User: How does a nanobody grip a site that mixes greasy helix side chains, charged groups and exposed strand backbone? The target is a NUDIX hydrolase from Micromonosporaceae.

Target: MQDPERPIITTATRQVYASRWWQVEEHDVVHADGTPGMFNVLHCGDGVTILAVTSDGDLCLIREYKYAIGRHILQLPSGGVDDGEQPLQAAMRELLEETGLAAATWTSAGIVHPYPTNVAATVHLFIAHDARPVQDPEPGIDLLRVDRDTALDLITKHEVTHAASLACLLTYLLRERVHPPAGGG

Starting nanobody: QVQLVESGGGLVQPGGSLRLSCAASGFSISTAFMGWYRQAPGKQRELVARFLSNGRTYYADSVKGRFTISGDNAKNTVYLQMNSLKPEDTAVYYCNAIALDPDEEGVTRDYWGQGTQVTVSS

Predicted complex (target, then binder):
Amino acid sequence: MQDPERPIITTATRQVYASRWWQVEEHDVVHADGTPGMFNVLHCGDGVTILAVTSDGDLCLIREYKYAIGRHILQLPSGGVDDGEQPLQAAMRELLEETGLAAATWTSAGIVHPYPTNVAATVHLFIAHDARPVQDPEPGIDLLRVDRDTALDLITKHEVTHAASLACLLTYLLRERVHPPAGGG
Amino acid sequence: QVQLVESGGGLVQPGGSLRLSCAASGFSISTAFMGWYRQAPGKQRELVARFLSNGRTYYADSVKGRFTISGDNAKNTVYLQMNSLKPEDTAVYYCNAIALDPDEEGVTRDYWGQGTQVTVSS
Repeated sequence: MQDPERPIITTATRQVYASRWWQVEEHDVVHADGTPGMFNVLHCGDGVTILAVTSDGDLCLIREYKYAIGRHILQLPSGGVDDGEQPLQAAMRELLEETGLAAATWTSAGIVHPYPTNVAATVHLFIAHDARPVQDPEPGIDLLRVDRDTALDLITKHEVTHAASLACLLTYLLRERVHPPAGGG
Repeated sequence: QVQLVESGGGLVQPGGSLRLSCAASGFSISTAFMGWYRQAPGKQRELVARFLSNGRTYYADSVKGRFTISGDNAKNTVYLQMNSLKPEDTAVYYCNAIALDPDEEGVTRDYWGQGTQVTVSS
């Protein structure tokens, strides 16, 4: 009898790789129809991605080299959640470290699972409102301020390929269309 | 009720050392970004050093190598060790915290101490 909340049953687990950053496990499983199978599961901890919005309404992006894909890409400030840290605390820290910005108020833009087939991780998305500089940005980070129309243009031209950044940007921009701010005529 | 109380300021000769302390209450320094600012007469307040919850630090170029910020979570206190002091370091030094408001979800606050005078006089 299969449990619909657990349609695939783990029968064995073995660690096949570990570093200080992540581990990979192999899981022997049995599917609901009794068929044996195997999954590789990567554990790397949770992450955060932050859309910082200035008081003028500008959006703060960074350009960062991604070794695994061999190119610089546009993304939002992002990083890992440290042990003992809540996601919002990590978001505040990563924004401050990478861009030198602090923000007055923070709201959630949801979560994403960046590669749920094999990666057991959640990325928590935040919007940091009324962001302002409070220290120098991290050396080597290329910080860009763009307005709403420029951000939409970058998105529609497929210039933003970092998944969590795209999700966070689109959530913010689409909320403006569904729940427009009061005022205007 | 959040409070930051600075101590350890005073008069010192050039080349001397001082250690400033900032005792925090009303929040844990382990969940805040603690910093020291200074304001010399006729100048704007400037960031000197910041201590992040993950142990990472930031220093202004003018003090790098001479000043060290540190925290003691058990005493809920942040320190600024100032070595090789120069007359240009003369200022009122303020403790600052950037911390989440305990009563308003997603809101951060800047908290400030009253300041402690450091005078470096030849």

Reply: It has to cover the nonpolar patches while giving buried polar groups partners to replace water. Every structure and binding outcome here is computed, not measured. Numbering is sequential along each chain, not an antibody scheme.

User: Take L52I with S53N in CDR2. Leu52 rests on target Glu97, and Ser53 grazes Glu85 and Arg93. Is this design a tighter or looser binder?

Reply: Tighter, by prediction, so it becomes the running best. Ile52 packs against target Arg93 and Leu96, Asn53 hydrogen-bonds to Glu85, and binder Arg56 gains a salt bridge to Asp82. Isoleucine may fit the helix better, though either edit could contribute.

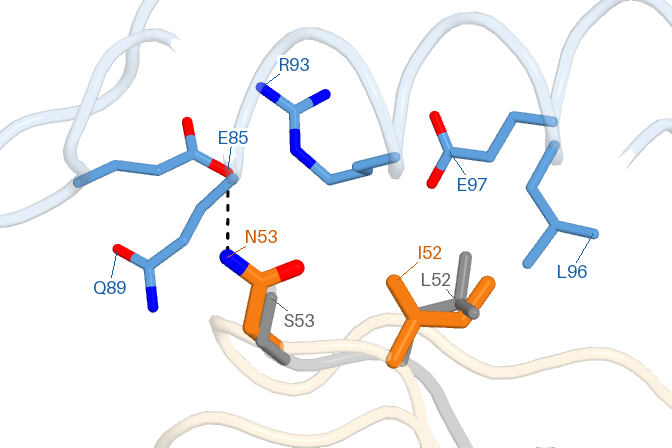
L52I and S53N near target Glu85, Arg93, Leu96 and Glu97, with old side chains gray, new ones orange and target residues blue. Dashes in these pictures mark polar contacts in a single prediction; only those that persist from model to model count as bonds in the text.

User: In CDR3, Gly106 pairs its backbone with target Trp106, and Val107 brushes Ala104 and Thr105. Do G106D and V107T favour binding?

Reply: They strongly disfavour it in the prediction. The backbone bond survives and Thr107 packs on target Thr105, so the contacts don't explain the loss.

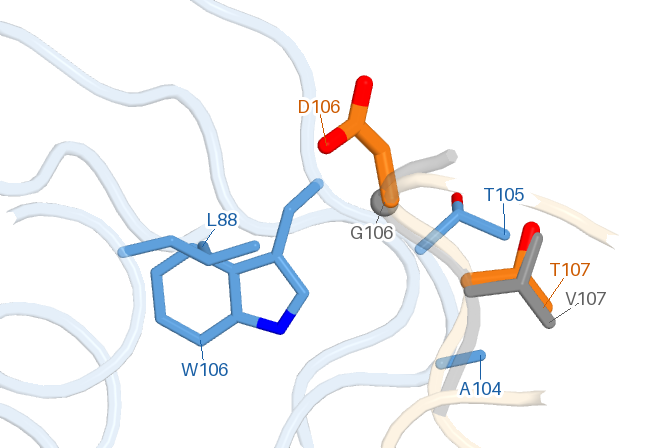
G106D and V107T beside target Ala104, Thr105 and Trp106.

User: Ala32 in CDR1 has no steady contact, while Thr108 touches target Met92 and hydrogen-bonds to the Ala103 and Ala104 backbone. Which way do A32G and T108V push binding?

Reply: Upward, as modelled, and both carry forward. Val108 keeps the backbone pairing and packs on target Met92, Ala104 and Trp106, while binder Ile98 now meets Ala102 and Val134. Swapping hydroxyl for methyl probably suits this nonpolar patch, though Gly32 could help indirectly.

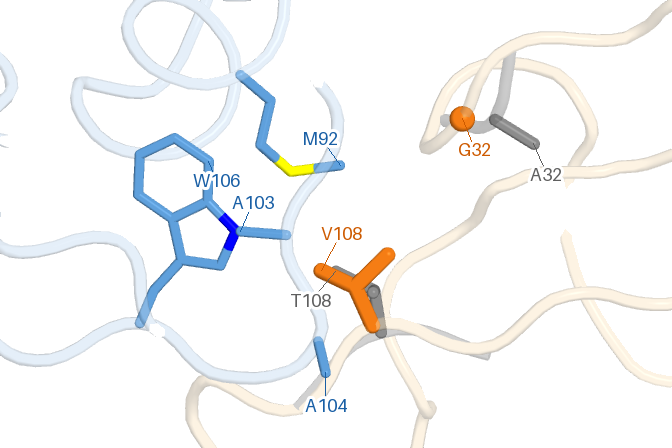
T108V and A32G, with target Met92, Ala103, Ala104 and Trp106.

User: Rate S30E with Y58L. Ser30 skims target Gln89; Tyr58 in CDR2 lies against Gln135 and Asp136, hydrogen-bonding to the latter.

Reply: The pair is predicted to hurt badly, leaving no reliable binding pose. Leucine lacks tyrosine's ring and hydroxyl, a likelier cause than the peripheral edit.

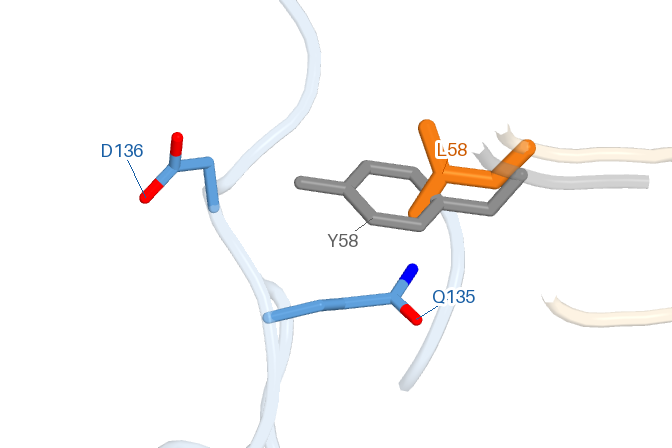
Y58L beside target Gln135 and Asp136.

User: Asn53 now only grazes target Glu85 and Arg93, and Asp110 in CDR3 forms a salt bridge with Arg132. What's the effect of N53S and D110E?

Reply: Positive, as computed, making this the running best. Ser53 hardly touches the target, and Glu110 keeps the bridge, perhaps reaching it more comfortably. The earlier Asn53 appears dispensable.

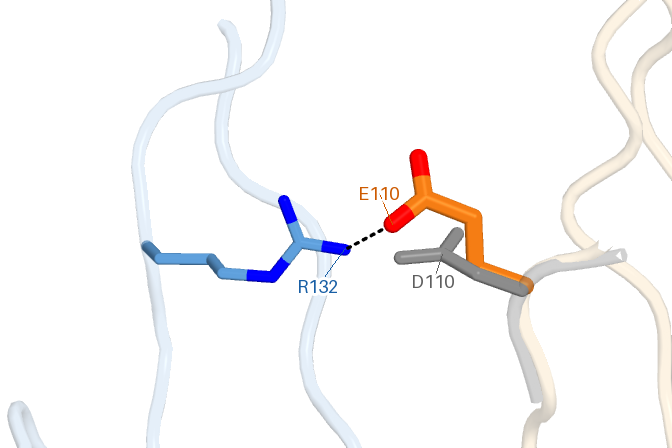
D110E beside target Arg132.

User: Arg50 in CDR2 hydrogen-bonds to target Gln135 and the Val134 backbone; Ile98 in CDR3 sits on Ala102 and Val134. Tighter or looser with R50G and I98L?

Reply: Far looser, the prediction says, with no settled pose. Glycine removes arginine's hydrogen-bond donors and leucine moves a branch, so either could unseat the target loop.

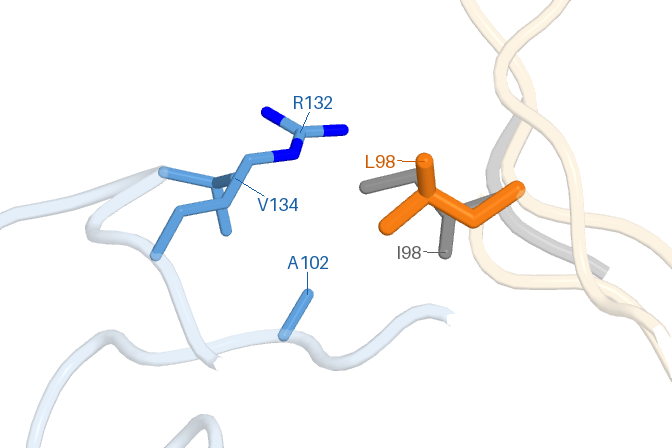
I98L laid onto the earlier pose, near target Ala102, Arg132 and Val134.

User: Do R50Y and Y58V favour binding? Both original residues hold the target loop spanning Val134 to Asp136.

Reply: They are expected to disfavour it heavily, and the docking becomes uncertain. Tyrosine probably cannot reproduce arginine's bonds, and valine offers target Asp136 no donor.

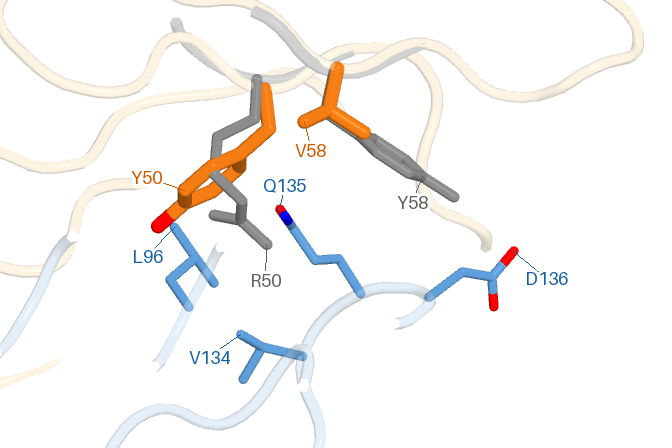
R50Y and Y58V laid onto the earlier pose, near target Val134, Gln135 and Asp136.

User: Where do R50H and E110D push binding? Arg50 bonds to target Val134 and Gln135, and Glu110 pairs with Arg132.

Reply: Sharply downward in the model, without a dependable pose. Asp110 makes its bridge in earlier designs, so suspicion falls on histidine, which is shorter than arginine and mostly uncharged.

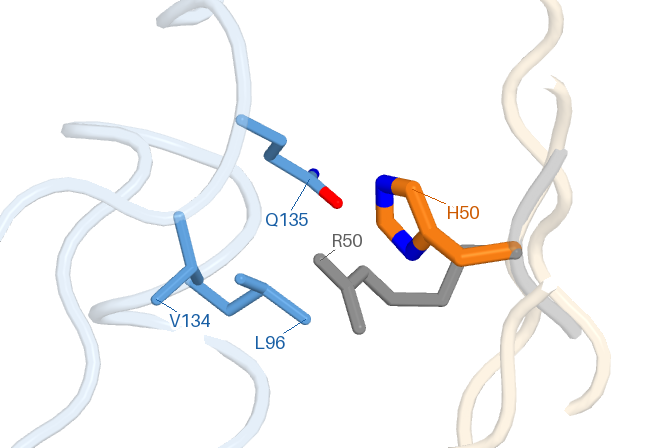
R50H laid onto the earlier pose, near target Leu96, Val134 and Gln135.

User: Rate R56H with Y58A. Arg56 in CDR2 bridges target Asp82 and Glu97 and packs against the like-charged Arg93; Tyr58 covers Gln135 and Asp136.

Reply: They hurt greatly, by prediction, and no convincing complex forms. Losing both the positive charge and the ring plausibly strips CDR2 of its grip.

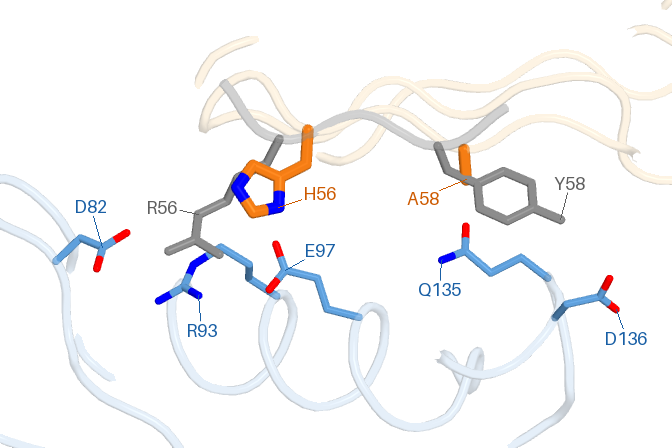
R56H and Y58A with target Asp82, Arg93, Glu97, Gln135 and Asp136.

User: What's the effect of R50Y and R56D, replacing the arginines that hold target Val134 and Gln135, and Asp82 and Glu97?

Reply: Strongly negative, as computed, with the pose unresolved. Asp56 would face the target's acids and likely repel them, on top of losing Arg50's bonds.

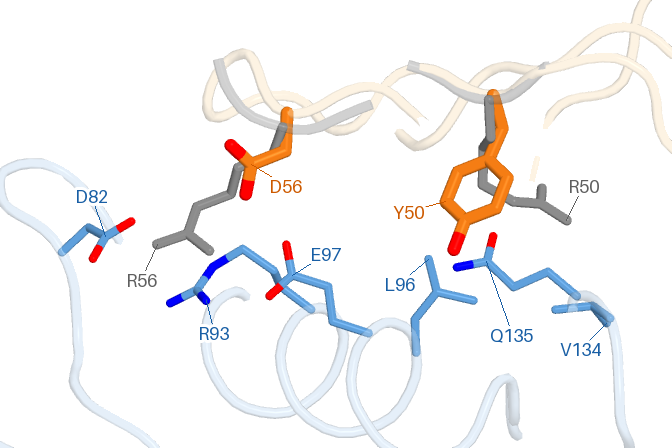
R56D and R50Y laid onto the earlier pose, near target Asp82, Glu97, Val134 and Gln135.

User: Ile98 touches target Ala102 and Val134, and Leu100 in CDR3 touches Leu88 and Met92. Tighter or looser with I98T and L100Y?

Reply: Much looser, as modelled, with no trustworthy placement. Both edits bring hydroxyls to greasy surfaces, and tyrosine may also be too bulky.

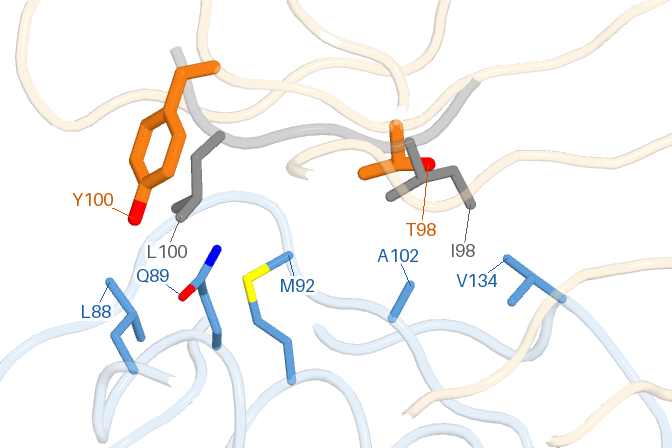
I98T and L100Y laid onto the earlier pose, near target Leu88, Met92, Ala102 and Val134.

User: Leu100 and Val108 both press on target Met92, and Val108 pairs with the Ala104 backbone. Do L100E and V108G favour binding?

Reply: The prediction goes heavily against them and finds no firm pose. Glutamate would put charge on a nonpolar patch, while glycine probably leaves a hollow and loosens the strand.

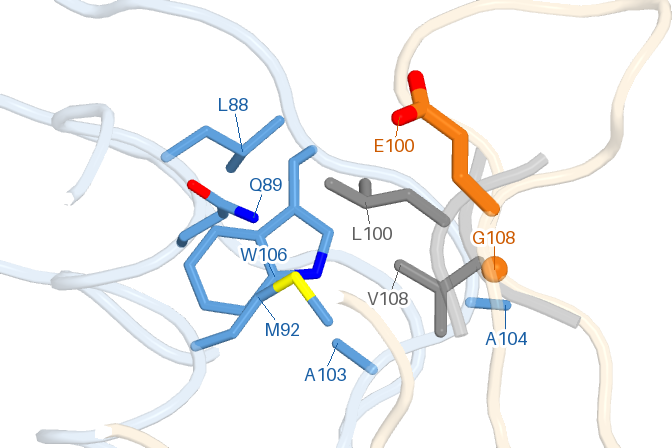
V108G and L100E laid onto the earlier pose, near target Leu88, Met92 and Ala104.

User: Which way do R56G and G106R push binding? Arg56 bridges target Asp82 and Glu97; Gly106 bonds to the Trp106 backbone.

Reply: Far downward, by prediction. Arg106 keeps that bond and packs on target Trp106, but Gly56 manages only a backbone hydrogen bond to Glu97. The lost salt bridges may explain it, or position 106 may prefer glycine.

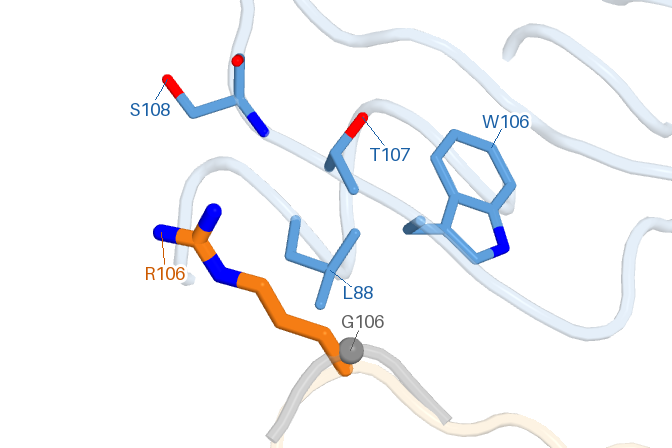
G106R near target Leu88, Trp106, Thr107 and Ser108.

User: Rate Y58L with V107S. Tyr58 holds target Gln135 and Asp136, while Val107 only brushes Ala104 and Thr105.

Reply: They are expected to hurt severely, and the pose is again uncertain. Leu58 fares poorly with different partner edits, which points to the missing tyrosine without proving it.

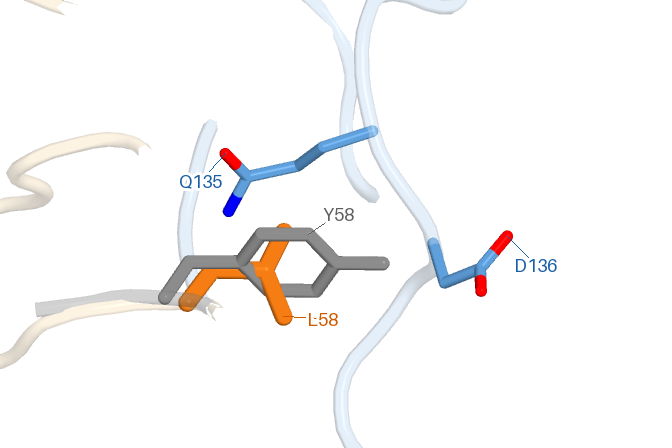
Y58L laid onto the earlier pose, beside target Gln135 and Asp136.

User: What's the effect of L100F and V108L? Leu100 covers target Leu88 and Met92, and Val108 contacts Met92 and Ala104.

Reply: Very negative in the model, with no credible pose. Both stay hydrophobic but grow, so crowding around target Met92 is plausible.

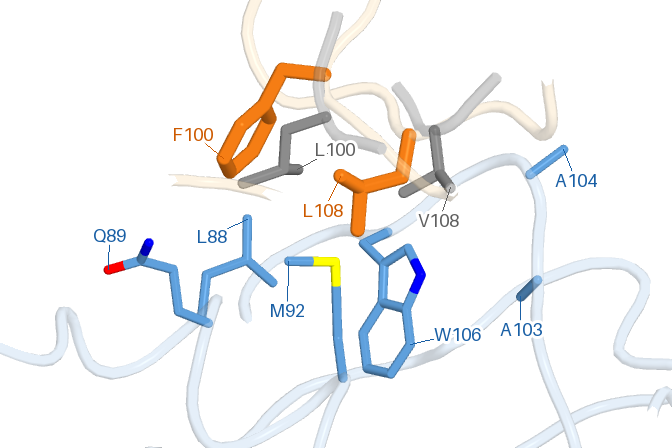
V108L and L100F near target Leu88, Met92, Ala104 and Trp106.

User: Ile52 lies on target Arg93 and Leu96, and Val108 on Met92. Tighter or looser with I52L and V108A?

Reply: Much looser, as predicted. Leu52 shifts back to target Glu97, and binder Arg56 loses its Asp82 bridge, echoing the starting design. Ala108 keeps the Met92 contact and backbone pairing, though with less bulk. Isoleucine probably helps position Arg56, but both edits may matter.

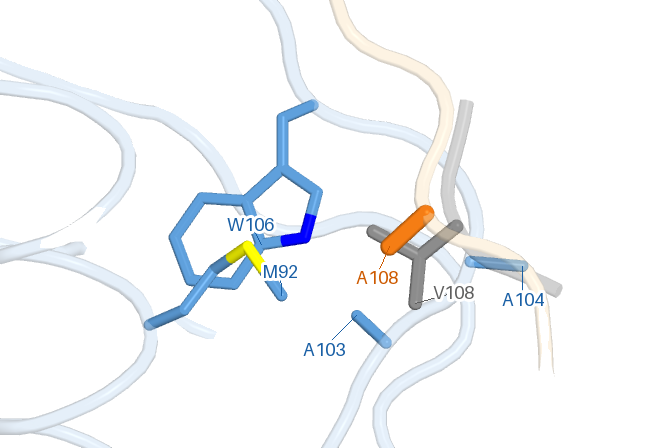
V108A near target Met92, Ala103, Ala104 and Trp106.

User: Which design is best overall, and what does this target want?

Reply: The one carrying A32G, L52I, T108V and D110E, which has a confidently modelled interface and is predicted to bind far better than the start.

Final sequence: QVQLVESGGGLVQPGGSLRLSCAASGFSISTGFMGWYRQAPGKQRELVARFISNGRTYYADSVKGRFTISGDNAKNTVYLQMNSLKPEDTAVYYCNAIALDPDEEGVVREYWGQGTQVTVSS

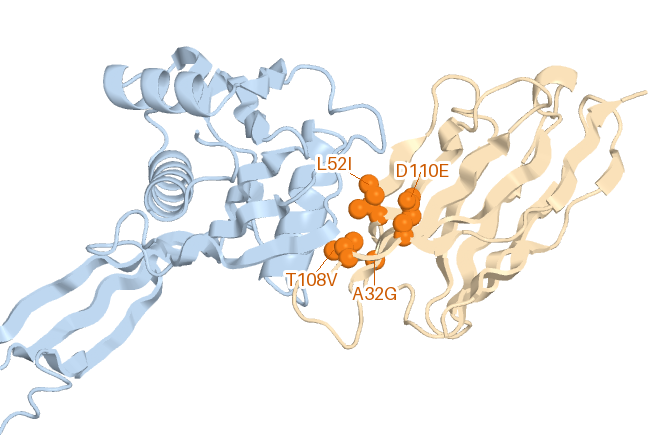
The whole final complex, target pale blue and binder pale orange, with side chains that differ from the start as orange spheres.

The predictions favor closely fitted hydrophobic side chains over the target's helix and neighbouring patch: binder Phe33, Ile52, Ile98, Leu100 and Val108. Binder Gly106 and Val108 pair backbones with the target strand. Around that core, they favor binder Arg50 and Tyr58 as donors to the Val134 to Asp136 loop, Arg56 against target Asp82 and Glu97, and an acid at 110, preferably glutamate, facing Arg132.

They argue against replacing those arginines or the tyrosine, putting polar groups at binder positions 98 and 100, adding charge at 106, or resizing the side chains around target Met92. Since the edits come in pairs, each single-position preference remains an inference.